# Shaping a minibinder for a Pseudomonas ABC-three component system protein

A glutamate on a loop stands out at this site of the Pseudomonas ABC-three component system protein, beside helices bearing phenylalanines and lysines.

Target sequence: MNKIAINNSDVKGPIIGGDQNNVTYVVAAAPDPSVIRAGLDRIGALSEEDEEFKDFIDLFNSYLNDRAGRPIIGLKQKLLNGDREDLVDEAIEHKDRFAKIAAKAQLSPRRQYIYFYILQKIKAAFDGQIRPLIKAGALAENIDQSIYHNIVNSIFSEVNSVDISIDQHLIYGMLYFLTGKCHLVWEV

Starting minibinder, 63 residues: SLSDISPNERKLIFNFLMMVADAALPDMSEERKREVAEATLDALEDRGIDPDKSYDILMENAQ

Every structure and outcome here is computed, and none has been confirmed by experiment. Each variant makes replacements in the binder and is compared with the running best, initially the starting design.

## The binder's first helix

Is it worth putting leucine in place of Asn8 and alanine in place of Asn15?

Result: Probably not; binding is predicted to fall, so neither is kept. The asparagines hydrogen-bond to the backbones of target Glu48 and Ile57, respectively. Losing those bonds may matter, but the variant cannot be placed reliably on the target.

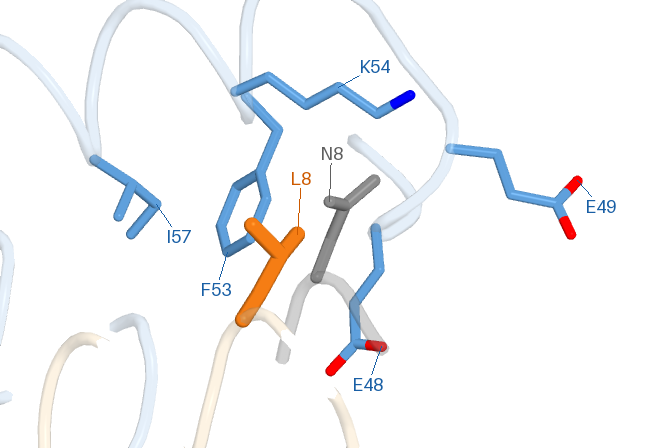
Leucine (orange) in place of Asn8 (gray), with target residues including Glu48, Phe53 and Ile57 (blue). Dashes in these pictures mark polar contacts in a single prediction; a bond that most other predictions lack is treated as absent in the text.

Does the variant with leucine in place of Asn15 retain less affinity than the running best?

Result: No, it is predicted to hold far more, and becomes the running best. Leucine touches only target Asn61, giving up asparagine's hydrogen bond and its contacts with target Phe60 and Leu64. These contacts do not explain the gain.

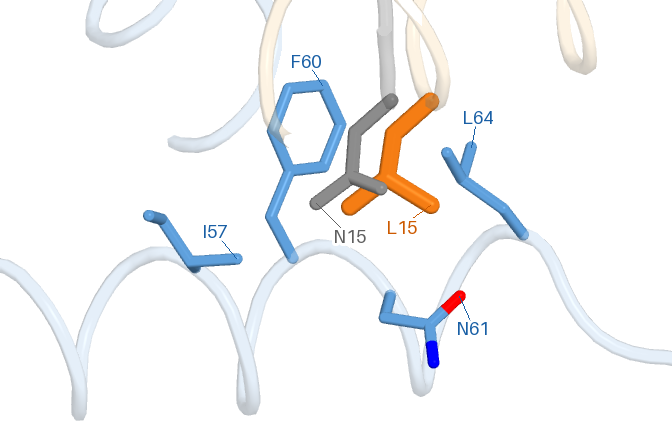
Leucine in place of Asn15, with target Ile57, Phe60, Asn61 and Leu64.

Does asparagine in place of Ile13 damage the interface?

Result: No, it benefits predicted binding and is carried forward. Isoleucine simply rests against target Leu107. Asparagine keeps that contact and hydrogen-bonds to the Leu107 backbone and target Gln112, plausibly satisfying polar groups that a hydrocarbon cannot.

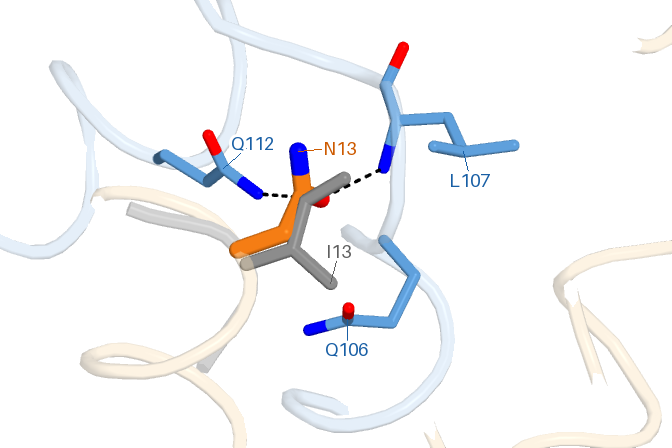
Asparagine in place of Ile13, with target Gln106, Leu107 and Gln112.

## The two ends of the interface

With proline in place of Ala23 and phenylalanine in place of Ser54, would the binder lose grip?

Result: Yes, its modelled grip loosens greatly, and both are dropped. Ala23's backbone bonds to target Lys95, and Ser54 bonds to the backbone of target Ala103. Proline may distort the helix and phenylalanine may crowd its neighbors, but no dependable bound structure emerges to check either idea.

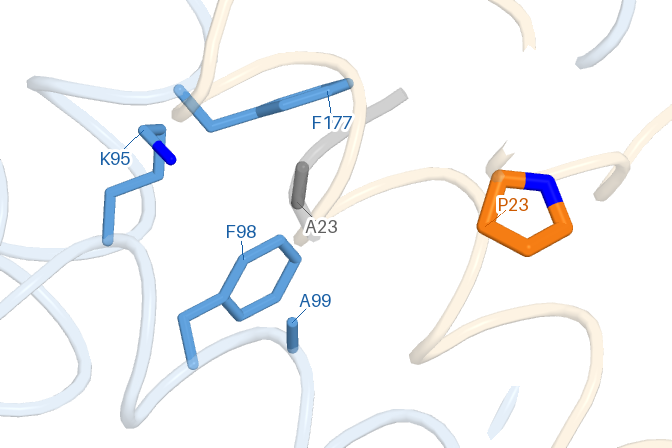
Proline in place of Ala23, overlaid on the earlier design's pose, with target Lys95, Phe98, Ala99 and Phe177.

Does binding get worse or better with leucine in place of Asn8 and alanine in place of Leu15?

Result: Most likely neither, by prediction, so the running best stands. Leu8 loses the bond to target Glu48 but lies against target Phe53 and Lys54, while Ala15 meets target Phe60 instead of Asn61. Only Asn13 separates this sequence from the first variant, a reminder that background matters.

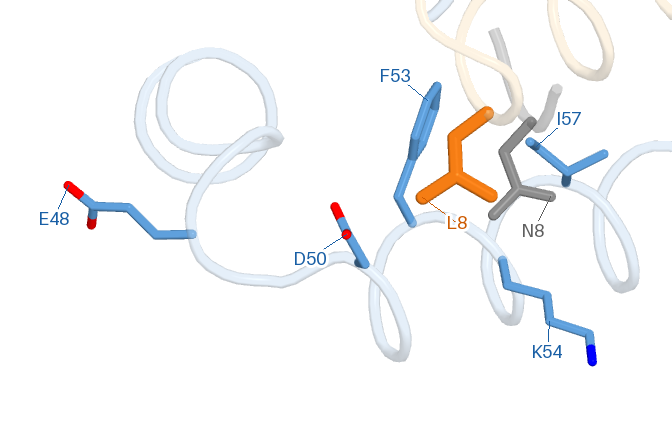
Leucine in place of Asn8, with target Glu48, Phe53, Lys54 and Ile57.

## The target's Leu107 loop and aromatic patch

Does lysine in place of Asn13 hurt binding?

Result: Yes, predicted binding drops sharply, and Asn13 stays. Lysine preserves the contact and backbone bond with target Leu107 but loses the bond to target Gln112. A long, charged side chain seems ill suited to bridging them.

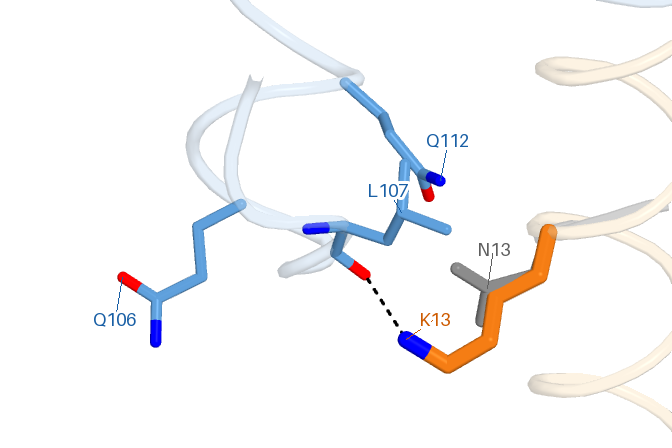
Lysine in place of Asn13, with target Gln106, Leu107 and Gln112.

Is serine in place of Asn13, with methionine in place of Phe16, worth it?

Result: Not for binding; little change is expected, and neither is adopted. Serine still bonds to both target Leu107 and Gln112. Methionine leaves target Ala102 and Ala105 but retains Phe60, Gln112 and Tyr115 and adds Gln106. Each may preserve its predecessor's main job.

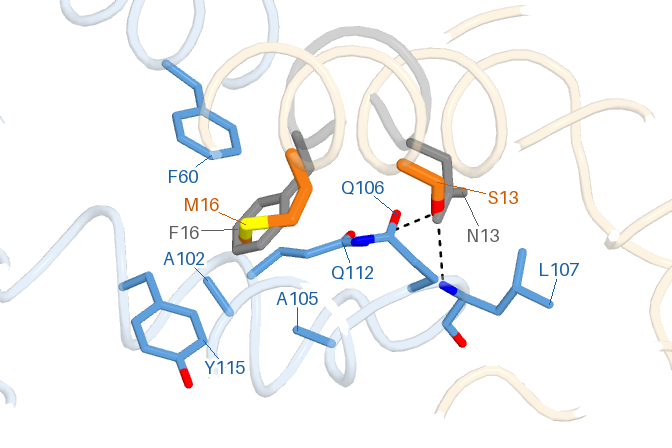
Serine in place of Asn13 and methionine in place of Phe16, with target Phe60, Leu107, Gln112 and Tyr115.

Does the binder retain less affinity with tyrosine in place of Met19?

Result: Yes, its computed affinity is lower, so Met19 remains. Methionine nestles among target Phe60, Leu64, Phe98 and Phe177. Tyrosine loses Phe98, reaches target Tyr63 and Leu119, and bonds to the Phe60 backbone. Despite the new contacts, this hydrophobic pocket may prefer a flexible, nonpolar occupant.

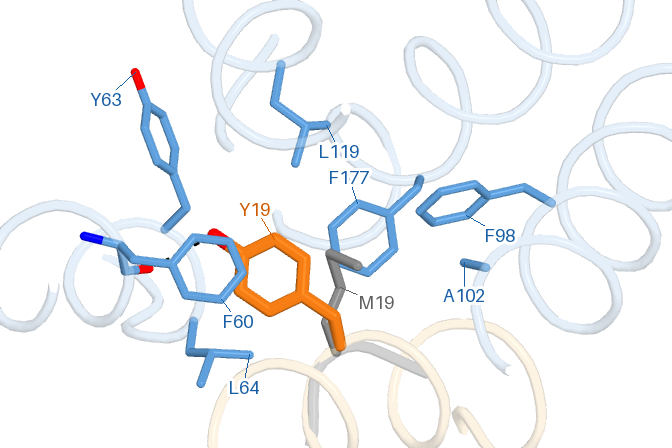
Tyrosine in place of Met19, with target Phe60, Tyr63, Leu64, Phe98 and Phe177.

## The target's Glu48 loop and the binder's periphery

Would arginine in place of Glu9, with alanine in place of Leu15, damage the interface?

Result: No, binding is predicted to benefit, and both enter the running best. Glu9 touches target Phe53, whereas arginine meets target Pro109 and forms a salt bridge with target Glu48. Leu15 rests on target Asn61, which alanine only grazes. Charge pairing is a plausible cause, although arginine is not tested alone.

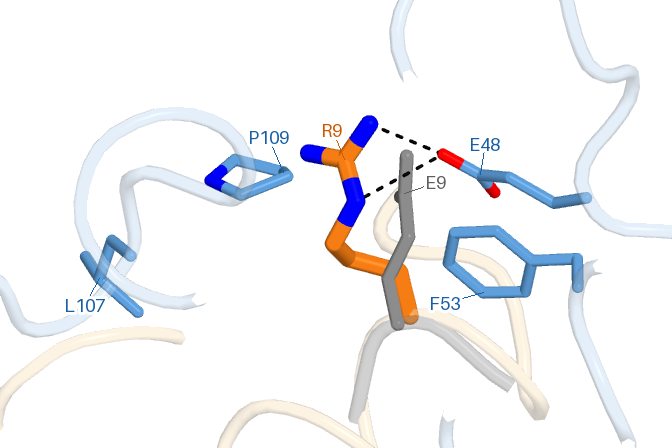
Arginine in place of Glu9, with target Glu48, Phe53, Leu107 and Pro109.

Would glutamine in place of Met59 loosen the binder's grip?

Result: No, its predicted grip stays about the same, and Met59 is retained. Neither side chain makes lasting contact with the target from this spot on the third helix, which probably explains the indifference.

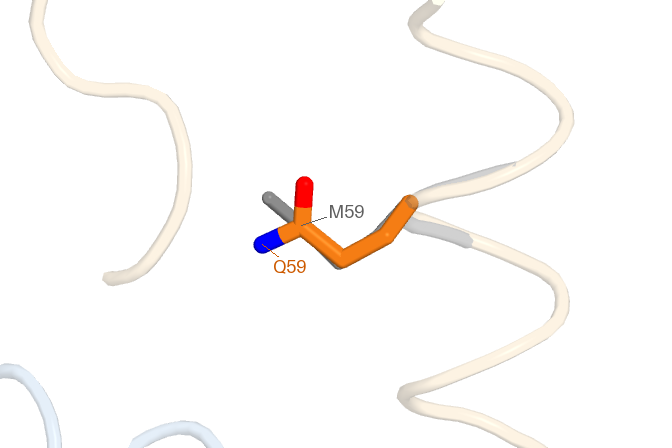
Glutamine in place of Met59, with no target residue near enough to draw.

Is binding worse or better with arginine in place of Leu12?

Result: Most likely neither, as modelled, so Leu12 stays. Arginine gives up leucine's contacts with target Phe56 and Phe60 but gains a salt bridge to target Glu48 and a hydrogen bond to target Gln112. The polar gains may offset the lost packing.

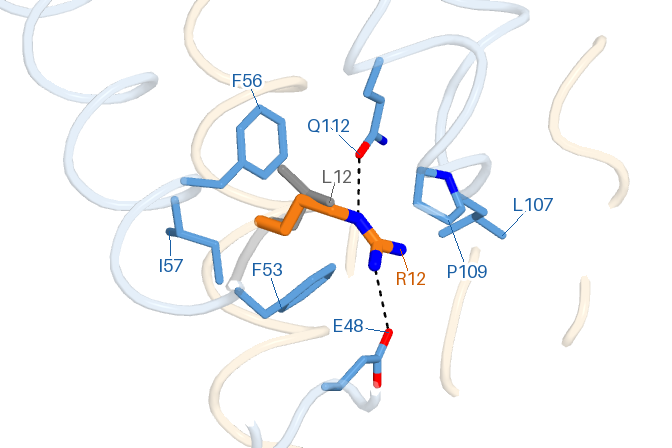
Arginine in place of Leu12, with target Glu48, Phe53, Phe56 and Gln112.

## The center of the interface and its flanks

Do valine in place of Asn13 and histidine in place of Phe16 hurt binding?

Result: Yes, a large loss is predicted, and neither is kept. Valine touches target Leu107, but asparagine's bonds to target Gln106 and Gln112 vanish. Histidine bonds to the backbone of target Ala102 while losing phenylalanine's contacts with target Phe60 and Tyr115, among others. Either replacement, or both, could be responsible.

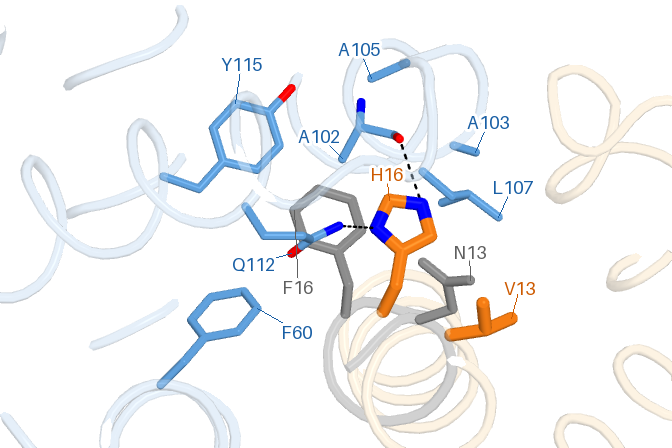
Valine in place of Asn13 and histidine in place of Phe16, with target Phe60, Ala102, Leu107, Gln112 and Tyr115.

Is serine in place of Ala15 worthwhile?

Result: Not for binding; no real change is expected, and Ala15 remains. Alanine only brushes target Asn61 and Leu64, while serine hydrogen-bonds to Asn61 and touches target Phe60. The new bond may merely repay the cost of shedding water.

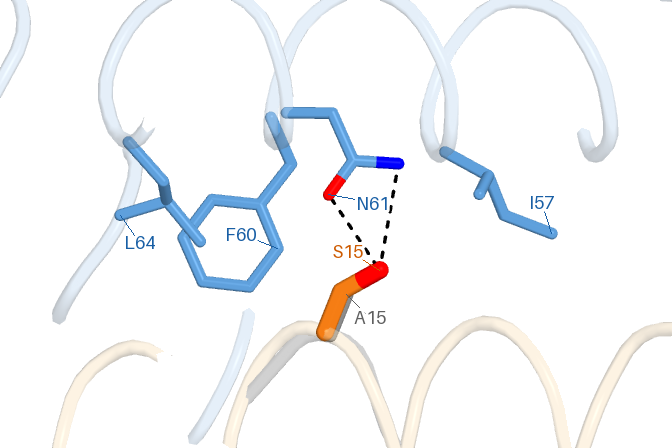
Serine in place of Ala15, with target Ile57, Phe60, Asn61 and Leu64.

Does the variant with glutamate in place of both Arg9 and Ser54 retain less affinity?

Result: Yes, it is predicted to retain less, and is set aside. At binder position 9, the salt bridge to target Glu48 gives way to neighboring negative charges. Glu54 touches target Ala103 and Gln106 but lacks serine's bond to the Ala103 backbone. Both changes may contribute.

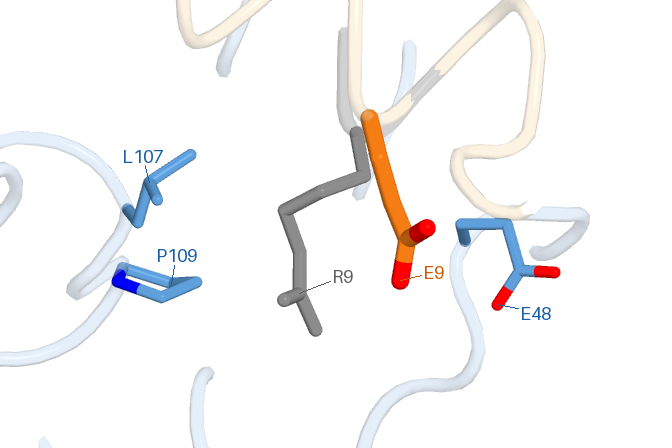
Glutamate in place of Arg9, with target Glu48, Leu107 and Pro109.

Does leucine in place of Phe16 damage the interface?

Result: Yes, predicted binding suffers greatly, so Phe16 stays. Leucine still meets target Ala105, Gln106 and Gln112 but loses Phe60, Ala102 and Tyr115. It seems too short to reach the two aromatic rings, which methionine also touches and histidine also misses.

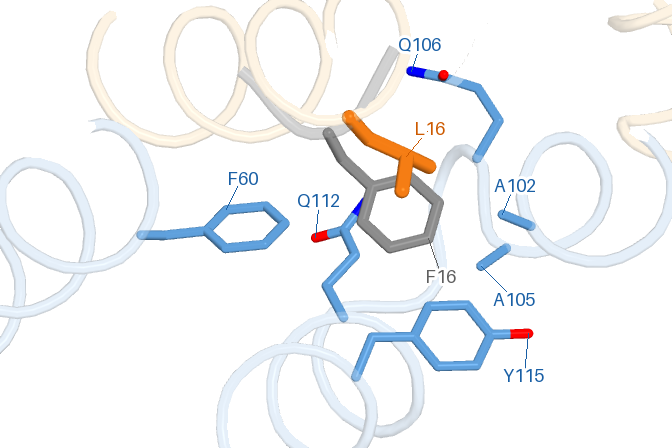
Leucine in place of Phe16, with target Phe60, Ala102, Ala105, Gln112 and Tyr115.

## The whole interface

The best design overall carries arginine in place of Glu9, asparagine in place of Ile13 and alanine in place of Asn15. It is predicted to bind far better than the start.

Its sequence: SLSDISPNRRKLNFAFLMMVADAALPDMSEERKREVAEATLDALEDRGIDPDKSYDILMENAQ

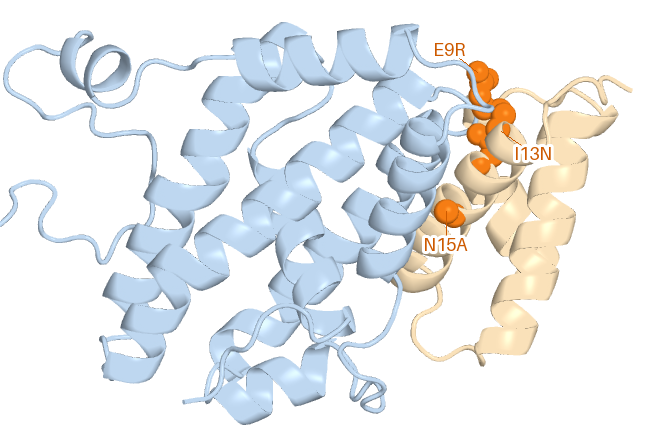
The final complex, with the target pale blue, the binder pale orange and side chains that differ from the start as orange spheres.

The predictions favor an interface carried by the binder's first helix. Position 16 needs a hydrophobic side chain that reaches target Phe60 and Tyr115: phenylalanine, or perhaps methionine, tested only alongside Ser13. Position 19 favors methionine over tyrosine. Position 13 favors a compact polar residue, such as asparagine, that bonds to target Gln112 and the nearby loop. Arginine at position 9 appears to complement target Glu48, though that evidence comes from paired replacements.

Binder positions 12 and 59 tolerate the replacements tried. At position 15, leucine far outranks asparagine, while alanine and serine rank alike in a later background.

The predictions argue against lysine at binder position 13, leucine at 16 and tyrosine at 19. They also disfavor Val13 with His16, Pro23 with Phe54, and Glu9 with Glu54 in the binder.